The starting design was a 67-residue minibinder that laid two helices against a largely helical target, a DUF202 domain-containing protein from Gammaproteobacteria. All structures and outcomes described here came from computation, and none was checked by experiment.

Target sequence: MNTEDRIKEIDKKIRMQSLMDAPGSAMVGLGLYAKFAADGDAFHPLLNDATVVNAMLSVGAAIMIWGGYRIFALYRERRRIVNEVGF

Starting design: SLFAKNVAFVLGVIPLVVVKRLERAGKSPEYVERTASELVDLATAIVDGLEGFEEENDELVRRYLNN

Folding the sequences together gives this model.
């Protein structure tokens, strides 16, 4: 497999991981609003349940932390491949 | 990029929540505005740094692939 194909595969993984992170960021943003700003007056009854909100924040944060780690690792691999070819 | 947009969304929510909490605590409008401005500035700097990192990586790849 040539270098261009390897980089294209990494770029696909970065895009896919970013797409999978989007629900995580939405969960964190909504969770922060529901927990600290809405004071039990959120627009949906589930967002007023402390257990639901805490679970949403926890899952969302886990998705974002793991996804961010993977994206930075993919960018490091992408750079490493280019450096190999350059020699 | 979508990754930077995901991060920017979360960082943008934080000033909104802090403003609401400070207003409930009875802080002056000037104090609330100054705090929000500082948080937005910090969020902007973080997002700009992230986008810069992504662009540097993209430039490296373009340079090698075009030669």
């Amino acid at each position: 497999m040539n270098t261009e194909d390897r980089i294209k595969e990494i770029d696909k993984k970065i895009r896919m991981q970013s797409l999978m992170d989007a629900p995580g960021s939405a969960m964190v943003g909504l969770g922060l609003y529901a927990k600290f700003a809405a004071d039990g007056d959120a627009f949906h009854p589930l967002l007023n349940d402390a257990t639901v909100v805490n679970a949403m924040l926890s899952v969302g944060a886990a998705i974002m932390i793991w996804g961010g780690y993977r994206i930075f690792a993919l960018y490091r691999e992408r750079r490493r491949i280019v450096n190999e070819v350059g020699f | 990029s979508l990754f930077a947009k995901n991060v920017a969304f979360v960082l943008g929510v934080i000033p909104l929540v802090v403003v609401k909490r400070l207003e409930r605590a009875g802080k002056s409008p000037e104090y609330v505005e100054r705090t929000a401005s500082e948080l937005v500035d910090l969020a902007t700097a973080i997002v700009d740094g992230l986008e810069g990192f992504e662009e540097e990586n993209d430039e490296l790849v373009r340079r090698y692939l075009n030669n």

The binder's first helix ran along the target from Ser18 to Asp39, crossing a stretch of small residues at Ala22, Ser25 and Gly29 and ending with basic side chains near Ala37 and Asp39. Its second helix covered the target's Phe72, Tyr75, Arg78 and Val82 and reached across to Glu4 and Ile7.

## Step 1: positions 2, 53 and 54

The predicted effect of p.Leu2Met + p.Phe53Leu + p.Glu54Asp on binding was strongly detrimental. Leu2 had rested on the target's Ser18 and Leu19, Phe53 on Phe72 and Tyr75, and Glu54 on Tyr75. The variant could not be placed reliably, and no single substitution could be blamed.

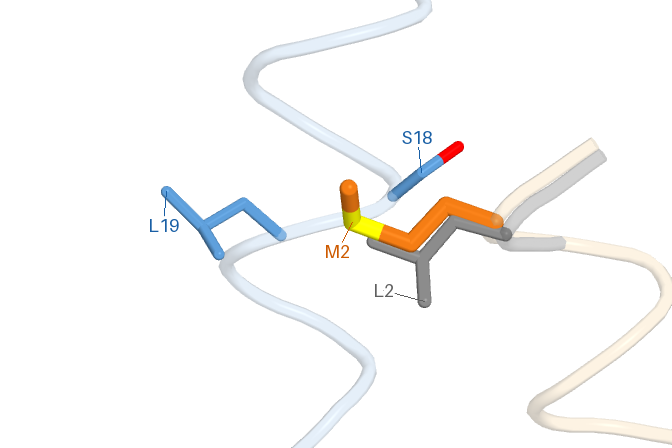
The p.Leu2Met substitution beside target Ser18 and Leu19, with the old side chain gray, the new one orange and target residues blue. These views use one predicted model apiece and draw its polar contacts as dashes; the discussion ignores those that don't recur across predictions.

## Step 2: position 57

For the p.Asn57Asp variant, the interface was predicted to bind worse. Asn57, on the second helix, had hydrogen-bonded to the target's Arg78 and the backbone of Tyr75. The variant's placement was uncertain. Despite the target's arginines nearby, a carboxylate may have been unwelcome so close to the binder's acidic Glu54 and Asp58.

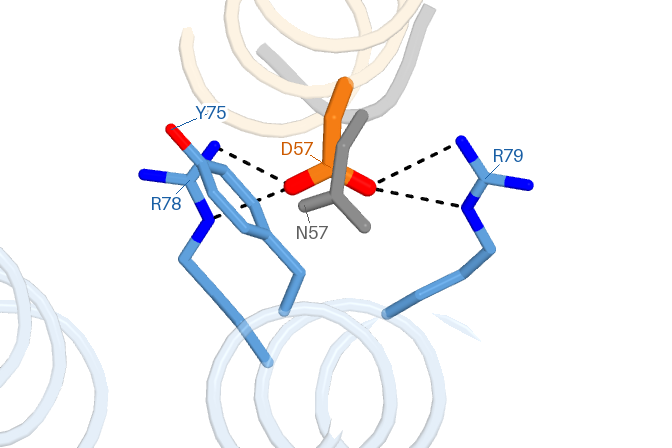
Close-up of p.Asn57Asp with target Tyr75, Arg78 and Arg79.

## Step 3: position 57

Incorporating p.Asn57Gln was expected to boost affinity, and this became the running best. Gln57 still lay against the target's Tyr75 and kept its own backbone hydrogen bond to Arg78. Asparagine's other hydrogen bonds disappeared, and the binder's Leu50 drew back from target Phe72. The longer neutral amide may have fitted more comfortably, but the contacts did not explain the gain.

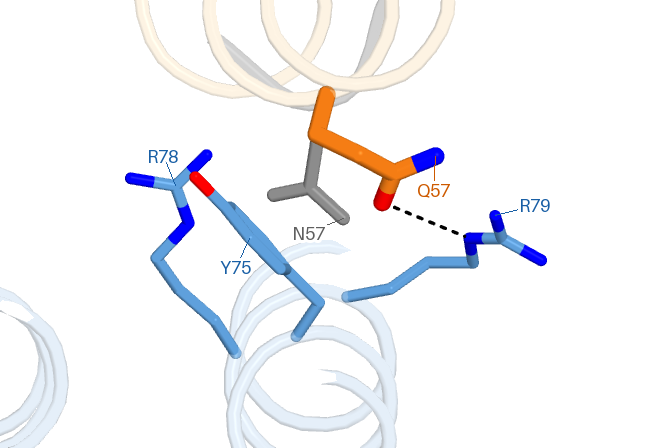
Close-up of p.Asn57Gln with target Tyr75, Arg78 and Arg79.

## Step 4: position 2

The modelled effect of p.Leu2Ser on binding was detrimental. At the start of the first helix, leucine had covered the target's Ser18 and Leu19, whereas serine only grazed Ser18. The binder's Phe3 also lost contact with target Phe72. A small polar side chain probably left too much nonpolar surface uncovered.

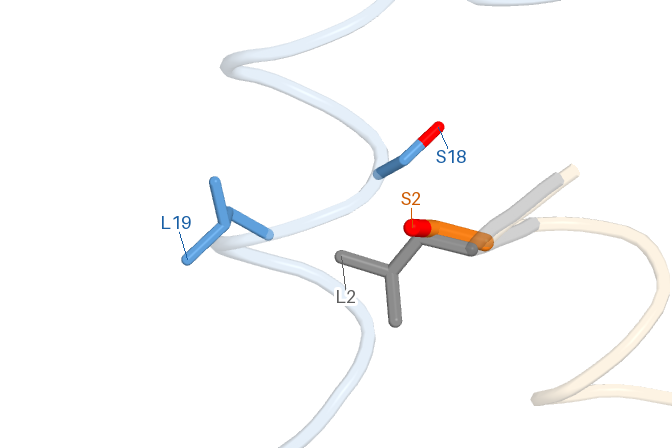
Close-up of p.Leu2Ser with target Ser18 and Leu19.

## Step 5: positions 2, 24 and 50

The p.Leu2Ala + p.Arg24Gln + p.Leu50Lys variant was predicted to bind far worse, and no dependable complex emerged. It shortened the side chain facing target Leu19, removed Arg24's salt bridge to target Asp39, and put a charge where Leu50 had skimmed target Phe72. Any of these could have contributed.

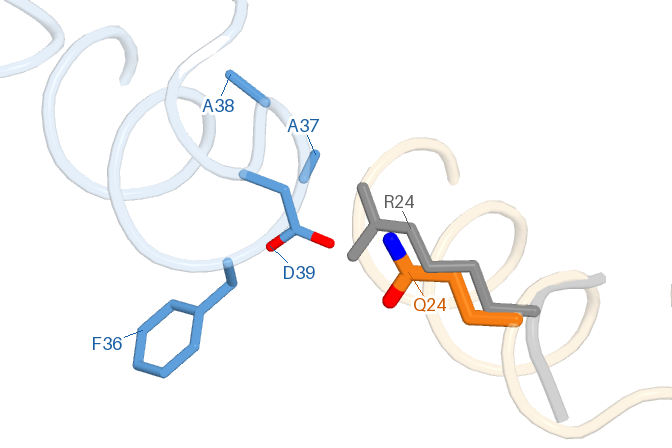
The p.Arg24Gln substitution with target Phe36, Ala37, Ala38 and Asp39, the variant overlaid on the earlier design's pose.

## Step 6: position 10

Incorporating p.Val10Ser was expected to reduce affinity. Val10, on the first helix, had nestled among the target's Ser25, Val28 and Met64. Serine kept Met64 and formed a hydrogen bond to the Ser25 backbone, but lost Val28. The new bond apparently did not make up for the missing hydrophobic contact.

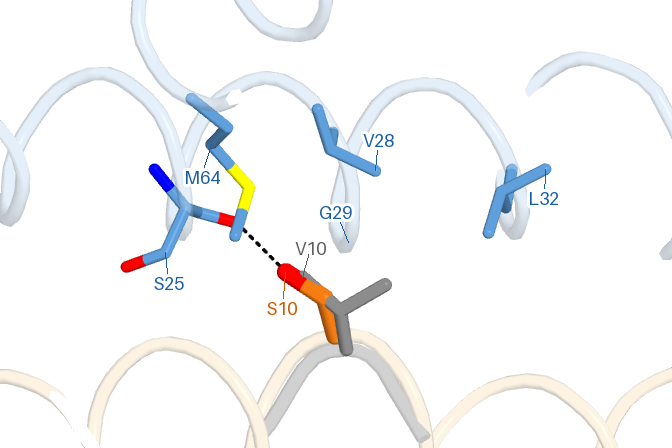
Close-up of p.Val10Ser with target Ser25, Val28 and Met64.

## Step 7: position 61

The computed effect of p.Val61Trp on binding was unfavorable. Late in the second helix, Val61 had sat between the target's Ile7 and Arg78. Tryptophan kept Ile7 and reached Thr3, Glu4 and Val82, but gave up Arg78. Wider contact did not help, perhaps because the ring was too large for valine's niche.

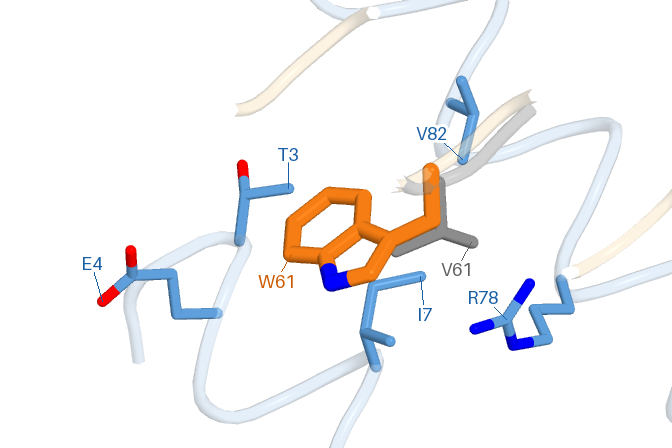
Close-up of p.Val61Trp with target Thr3, Glu4, Ile7, Arg78 and Val82.

## Step 8: position 9

For the p.Phe9Lys variant, predicted binding was much worse, with no trustworthy placement. Phe9 had lain over the target's Ser25, Ala26 and Gly29. Such small residues leave a shallow surface that suits a flat ring and offers lysine no countercharge, which probably accounted for the drop.

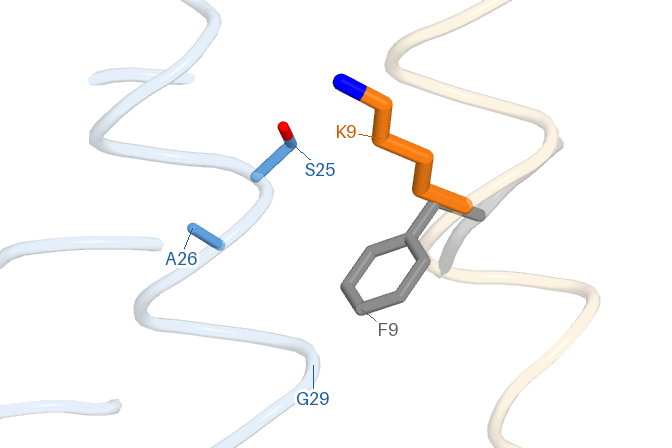
Close-up of p.Phe9Lys with target Ser25, Ala26 and Gly29.

## Step 9: position 53

Incorporating p.Phe53Asn was predicted to cut affinity sharply. Phe53 had leaned from the second helix onto the target's aromatic Phe72 and Tyr75, and with asparagine the complex became uncertain. A short amide presumably could not replace that broad contact between rings.

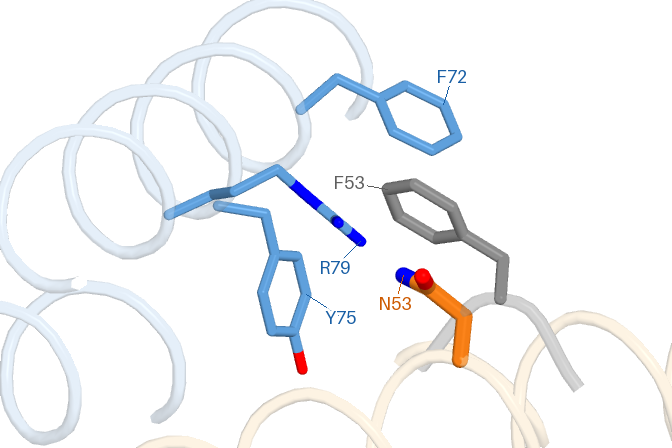
Close-up of p.Phe53Asn with target Phe72, Tyr75 and Arg79.

## Step 10: position 3

The predicted effect of p.Phe3Asn on binding was favorable, making this the running best. Phe3 had touched the target's Gly68, Ile71 and Phe72, while asparagine retained only Ile71. At the helix's far end, the binder's Arg24 gained a hydrogen bond to the backbone of target Phe36. Removing the ring may have let the whole helix settle better.

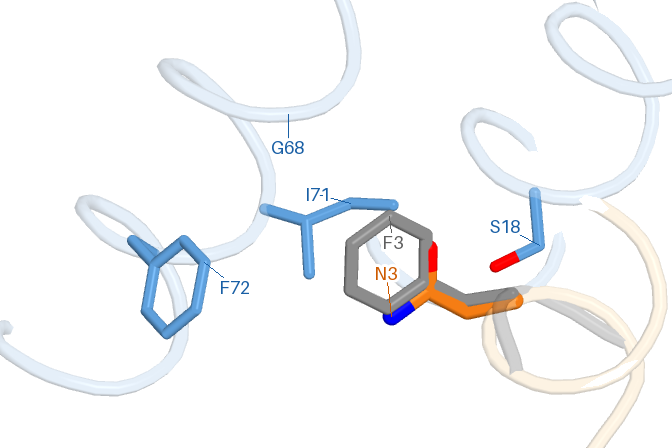
Close-up of p.Phe3Asn with target Gly68, Ile71 and Phe72.

## Step 11: position 53

For the p.Phe53Met variant, the interface was modelled as binding far worse, and its geometry was unreliable. Methionine kept a hydrophobic group facing the target's Phe72 and Tyr75, yet fared poorly, as asparagine had. This suggested that phenylalanine's flat, rigid shape mattered beyond hydrophobicity alone.

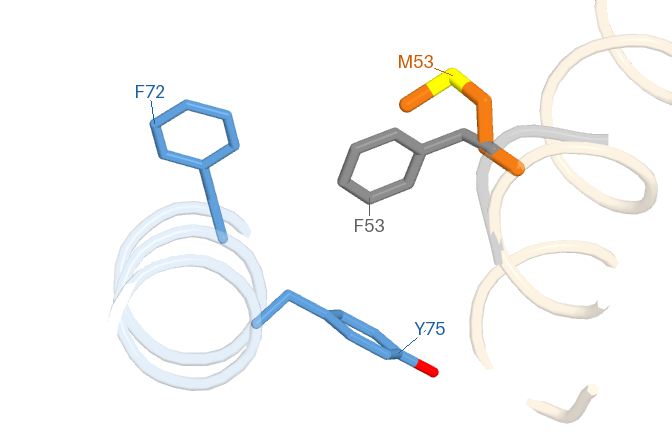
Close-up of p.Phe53Met with target Phe72 and Tyr75.

## Step 12: positions 2, 17 and 42

Incorporating p.Leu2Ile + p.Val17Ile + p.Leu42Arg was expected to raise affinity, and all three entered the running best. Ile2 kept leucine's contacts with target Ser18 and Leu19, and position 42 had no lasting target contact before or after. Where Val17 had met only the target's Phe36, Ile17 also reached Leu32, Tyr33 and Ala37. The binder's Arg24 lost its hydrogen bond to Phe36 and its side-on contact with Ala37. Fuller packing at position 17 was a plausible cause of the gain, though it was not isolated.

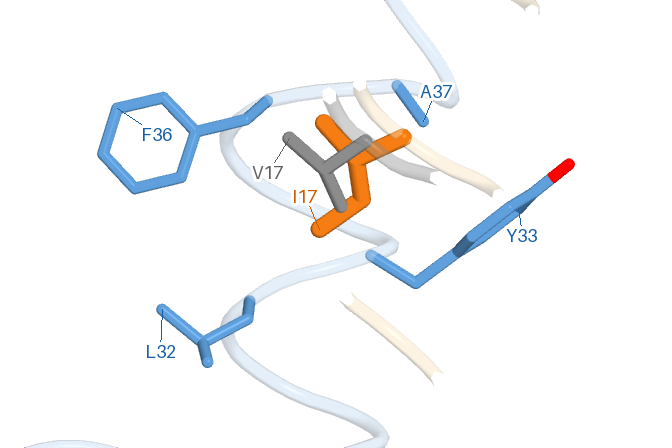
Close-up of p.Val17Ile with target Leu32, Tyr33, Phe36 and Ala37.

## Step 13: position 13

The computed effect of p.Val13Phe on binding was detrimental. Val13 had faced the target's Gly29, and phenylalanine added Tyr33. However, the binder's Phe9 lost target Gly29, and its Ile17 lost Tyr33 and Ala37. The ring seemed to gain contact by crowding out its neighbors on the first helix.

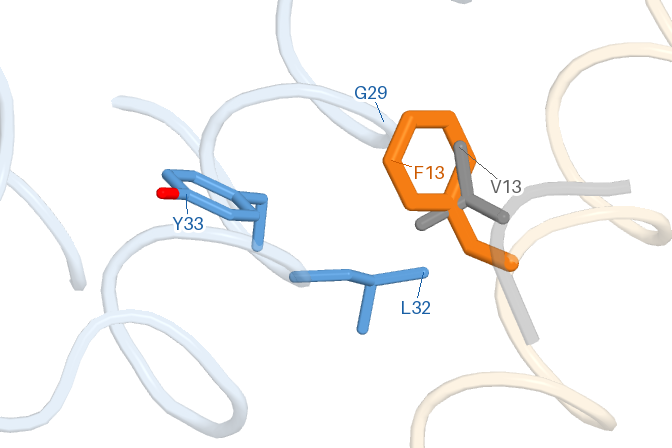
Close-up of p.Val13Phe with target Gly29, Leu32 and Tyr33.

## Step 14: positions 17, 24 and 57

The p.Ile17Val + p.Arg24Lys + p.Gln57Asp variant was predicted to bind much worse. Val17 retained only the target's Phe36. Lys24 kept the salt bridge to target Asp39 but lost the hydrogen bond to the Ala37 backbone. Asp57 stayed against target Tyr75 and exchanged the hydrogen bond to Arg78 for a salt bridge to Arg79. The result agreed with the earlier aspartate at 57, but the three effects could not be separated.

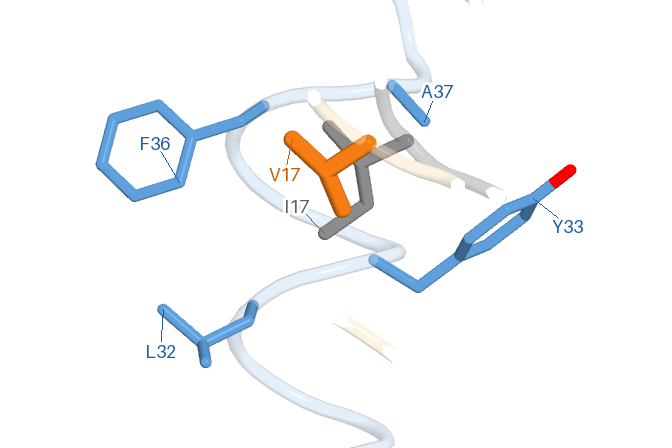
Close-up of p.Ile17Val with target Leu32, Tyr33, Phe36 and Ala37.

## Step 15: position 16

Incorporating p.Leu16Ile left predicted affinity essentially unaltered, so it was not carried forward. Leu16 had made no consistent target contact, and isoleucine just brushed the target's Tyr33. The binder's Lys20 shifted its packing from target Ala37 to Tyr33. This edge of the interface appeared to tolerate a conservative swap.

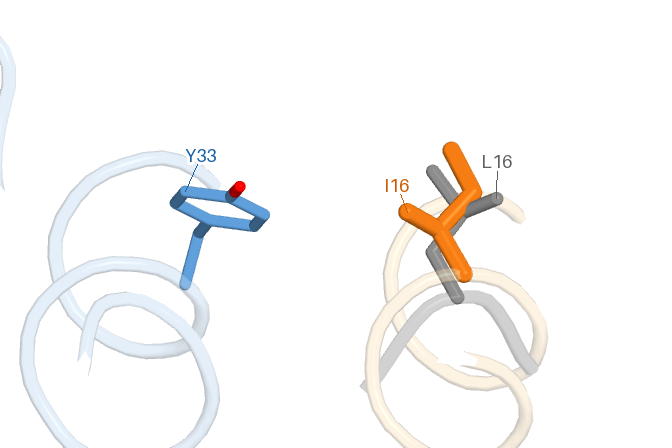
Close-up of p.Leu16Ile with target Tyr33.

## Step 16: position 58

The modelled effect of p.Asp58Ser on binding was severely detrimental, leaving the binder's placement in doubt. Asp58, on the second helix, had formed a salt bridge with the target's Arg78. Neutral serine could not reproduce that pairing, which was probably an important anchor.

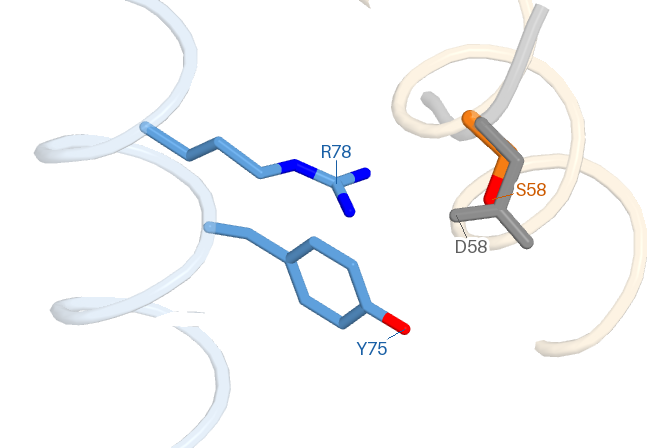
Close-up of p.Asp58Ser with target Tyr75 and Arg78.

## Step 17: position 3

For the p.Asn3Phe variant, the interface was expected to bind worse. Restoring the ring recovered the target's Gly68 and Phe72 alongside Ile71, but the binder's Asn6 lost a hydrogen bond to target Ser25. This mirrored step 10 and supported the inference that bulk here disturbed the seating of the first helix.

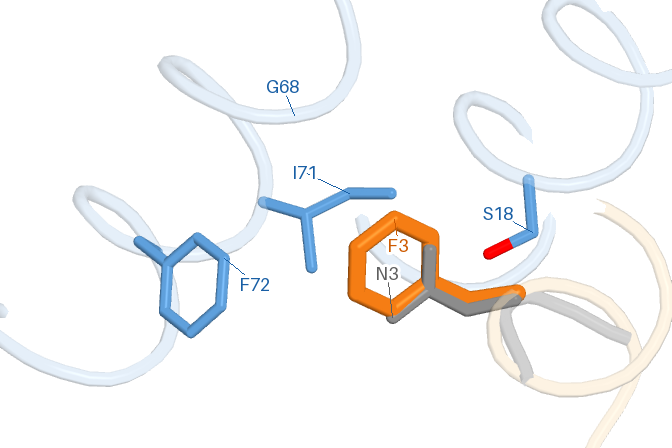
Close-up of p.Asn3Phe with target Ser18, Gly68, Ile71 and Phe72.

## Step 18: positions 21, 53 and 54

Incorporating p.Arg21Ile + p.Phe53Trp + p.Glu54Leu was predicted to reduce affinity greatly, and no reliable arrangement was found. Arg21 had donated a hydrogen bond to the backbone of target Phe36, which isoleucine's side chain cannot do. Phe53 and Glu54 had both lain against target Tyr75. Position 53 had already proved sensitive, but tryptophan's own share remained unknown.

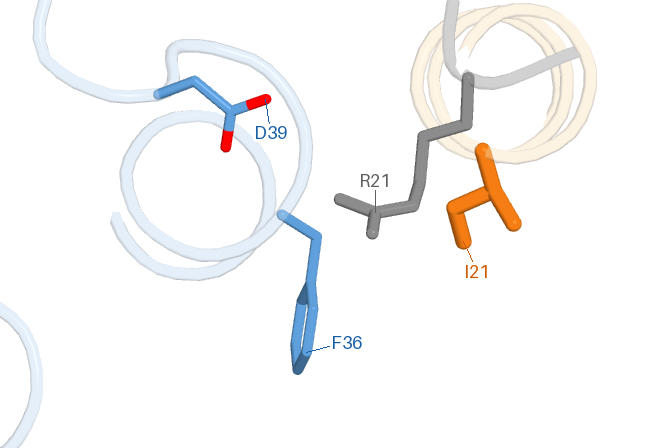
The p.Arg21Ile substitution with target Phe36 and Asp39, the variant overlaid on the earlier design's pose.

## Step 19: position 2

The computed effect of p.Ile2Trp on binding was unfavorable. Tryptophan touched the same target residues as isoleucine, Ser18 and Leu19, so the contacts offered no clear explanation. Together with the serine result, this suggested a preference for a medium-sized aliphatic side chain.

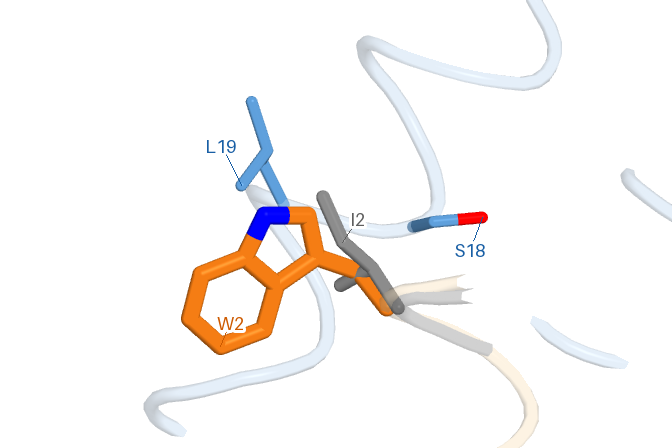
Close-up of p.Ile2Trp with target Ser18 and Leu19.

## The best design and what the target favored

The best design overall came from step 12 and carried p.Leu2Ile + p.Phe3Asn + p.Val17Ile + p.Leu42Arg + p.Asn57Gln. It was predicted to bind far better than the start, with a confidently modelled interface.

Final design: SINAKNVAFVLGVIPLIVVKRLERAGKSPEYVERTASELVDRATAIVDGLEGFEEEQDELVRRYLNN

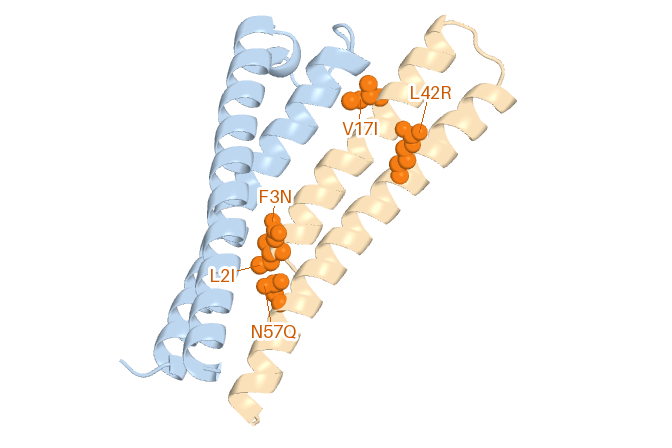
The final complex, with the target pale blue, the binder pale orange and side chains that differ from the start as orange spheres.

On the binder's first helix, the predictions favored a medium aliphatic residue at 2 against target Leu19, and asparagine over phenylalanine at 3. They favored Phe9 and compact valines at 10 and 13 over the target's Ser25 to Gly29 stretch. Isoleucine at 17, beside target Leu32, Tyr33 and Phe36, and the arginines at 21 and 24, near the target's Phe36 backbone and Asp39, had support only from combined substitutions.

On the second helix, the predictions favored Phe53 against target Tyr75, neutral glutamine at 57, Asp58 paired with target Arg78, and a compact valine at 61 against target Ile7. They argued against large rings at 2, 3, 13 and 61, serine at 2, 10 and 58, lysine at 9, aspartate at 57, and giving up the phenylalanine at 53. Additional contacts were not enough on their own, especially when they displaced those already in place.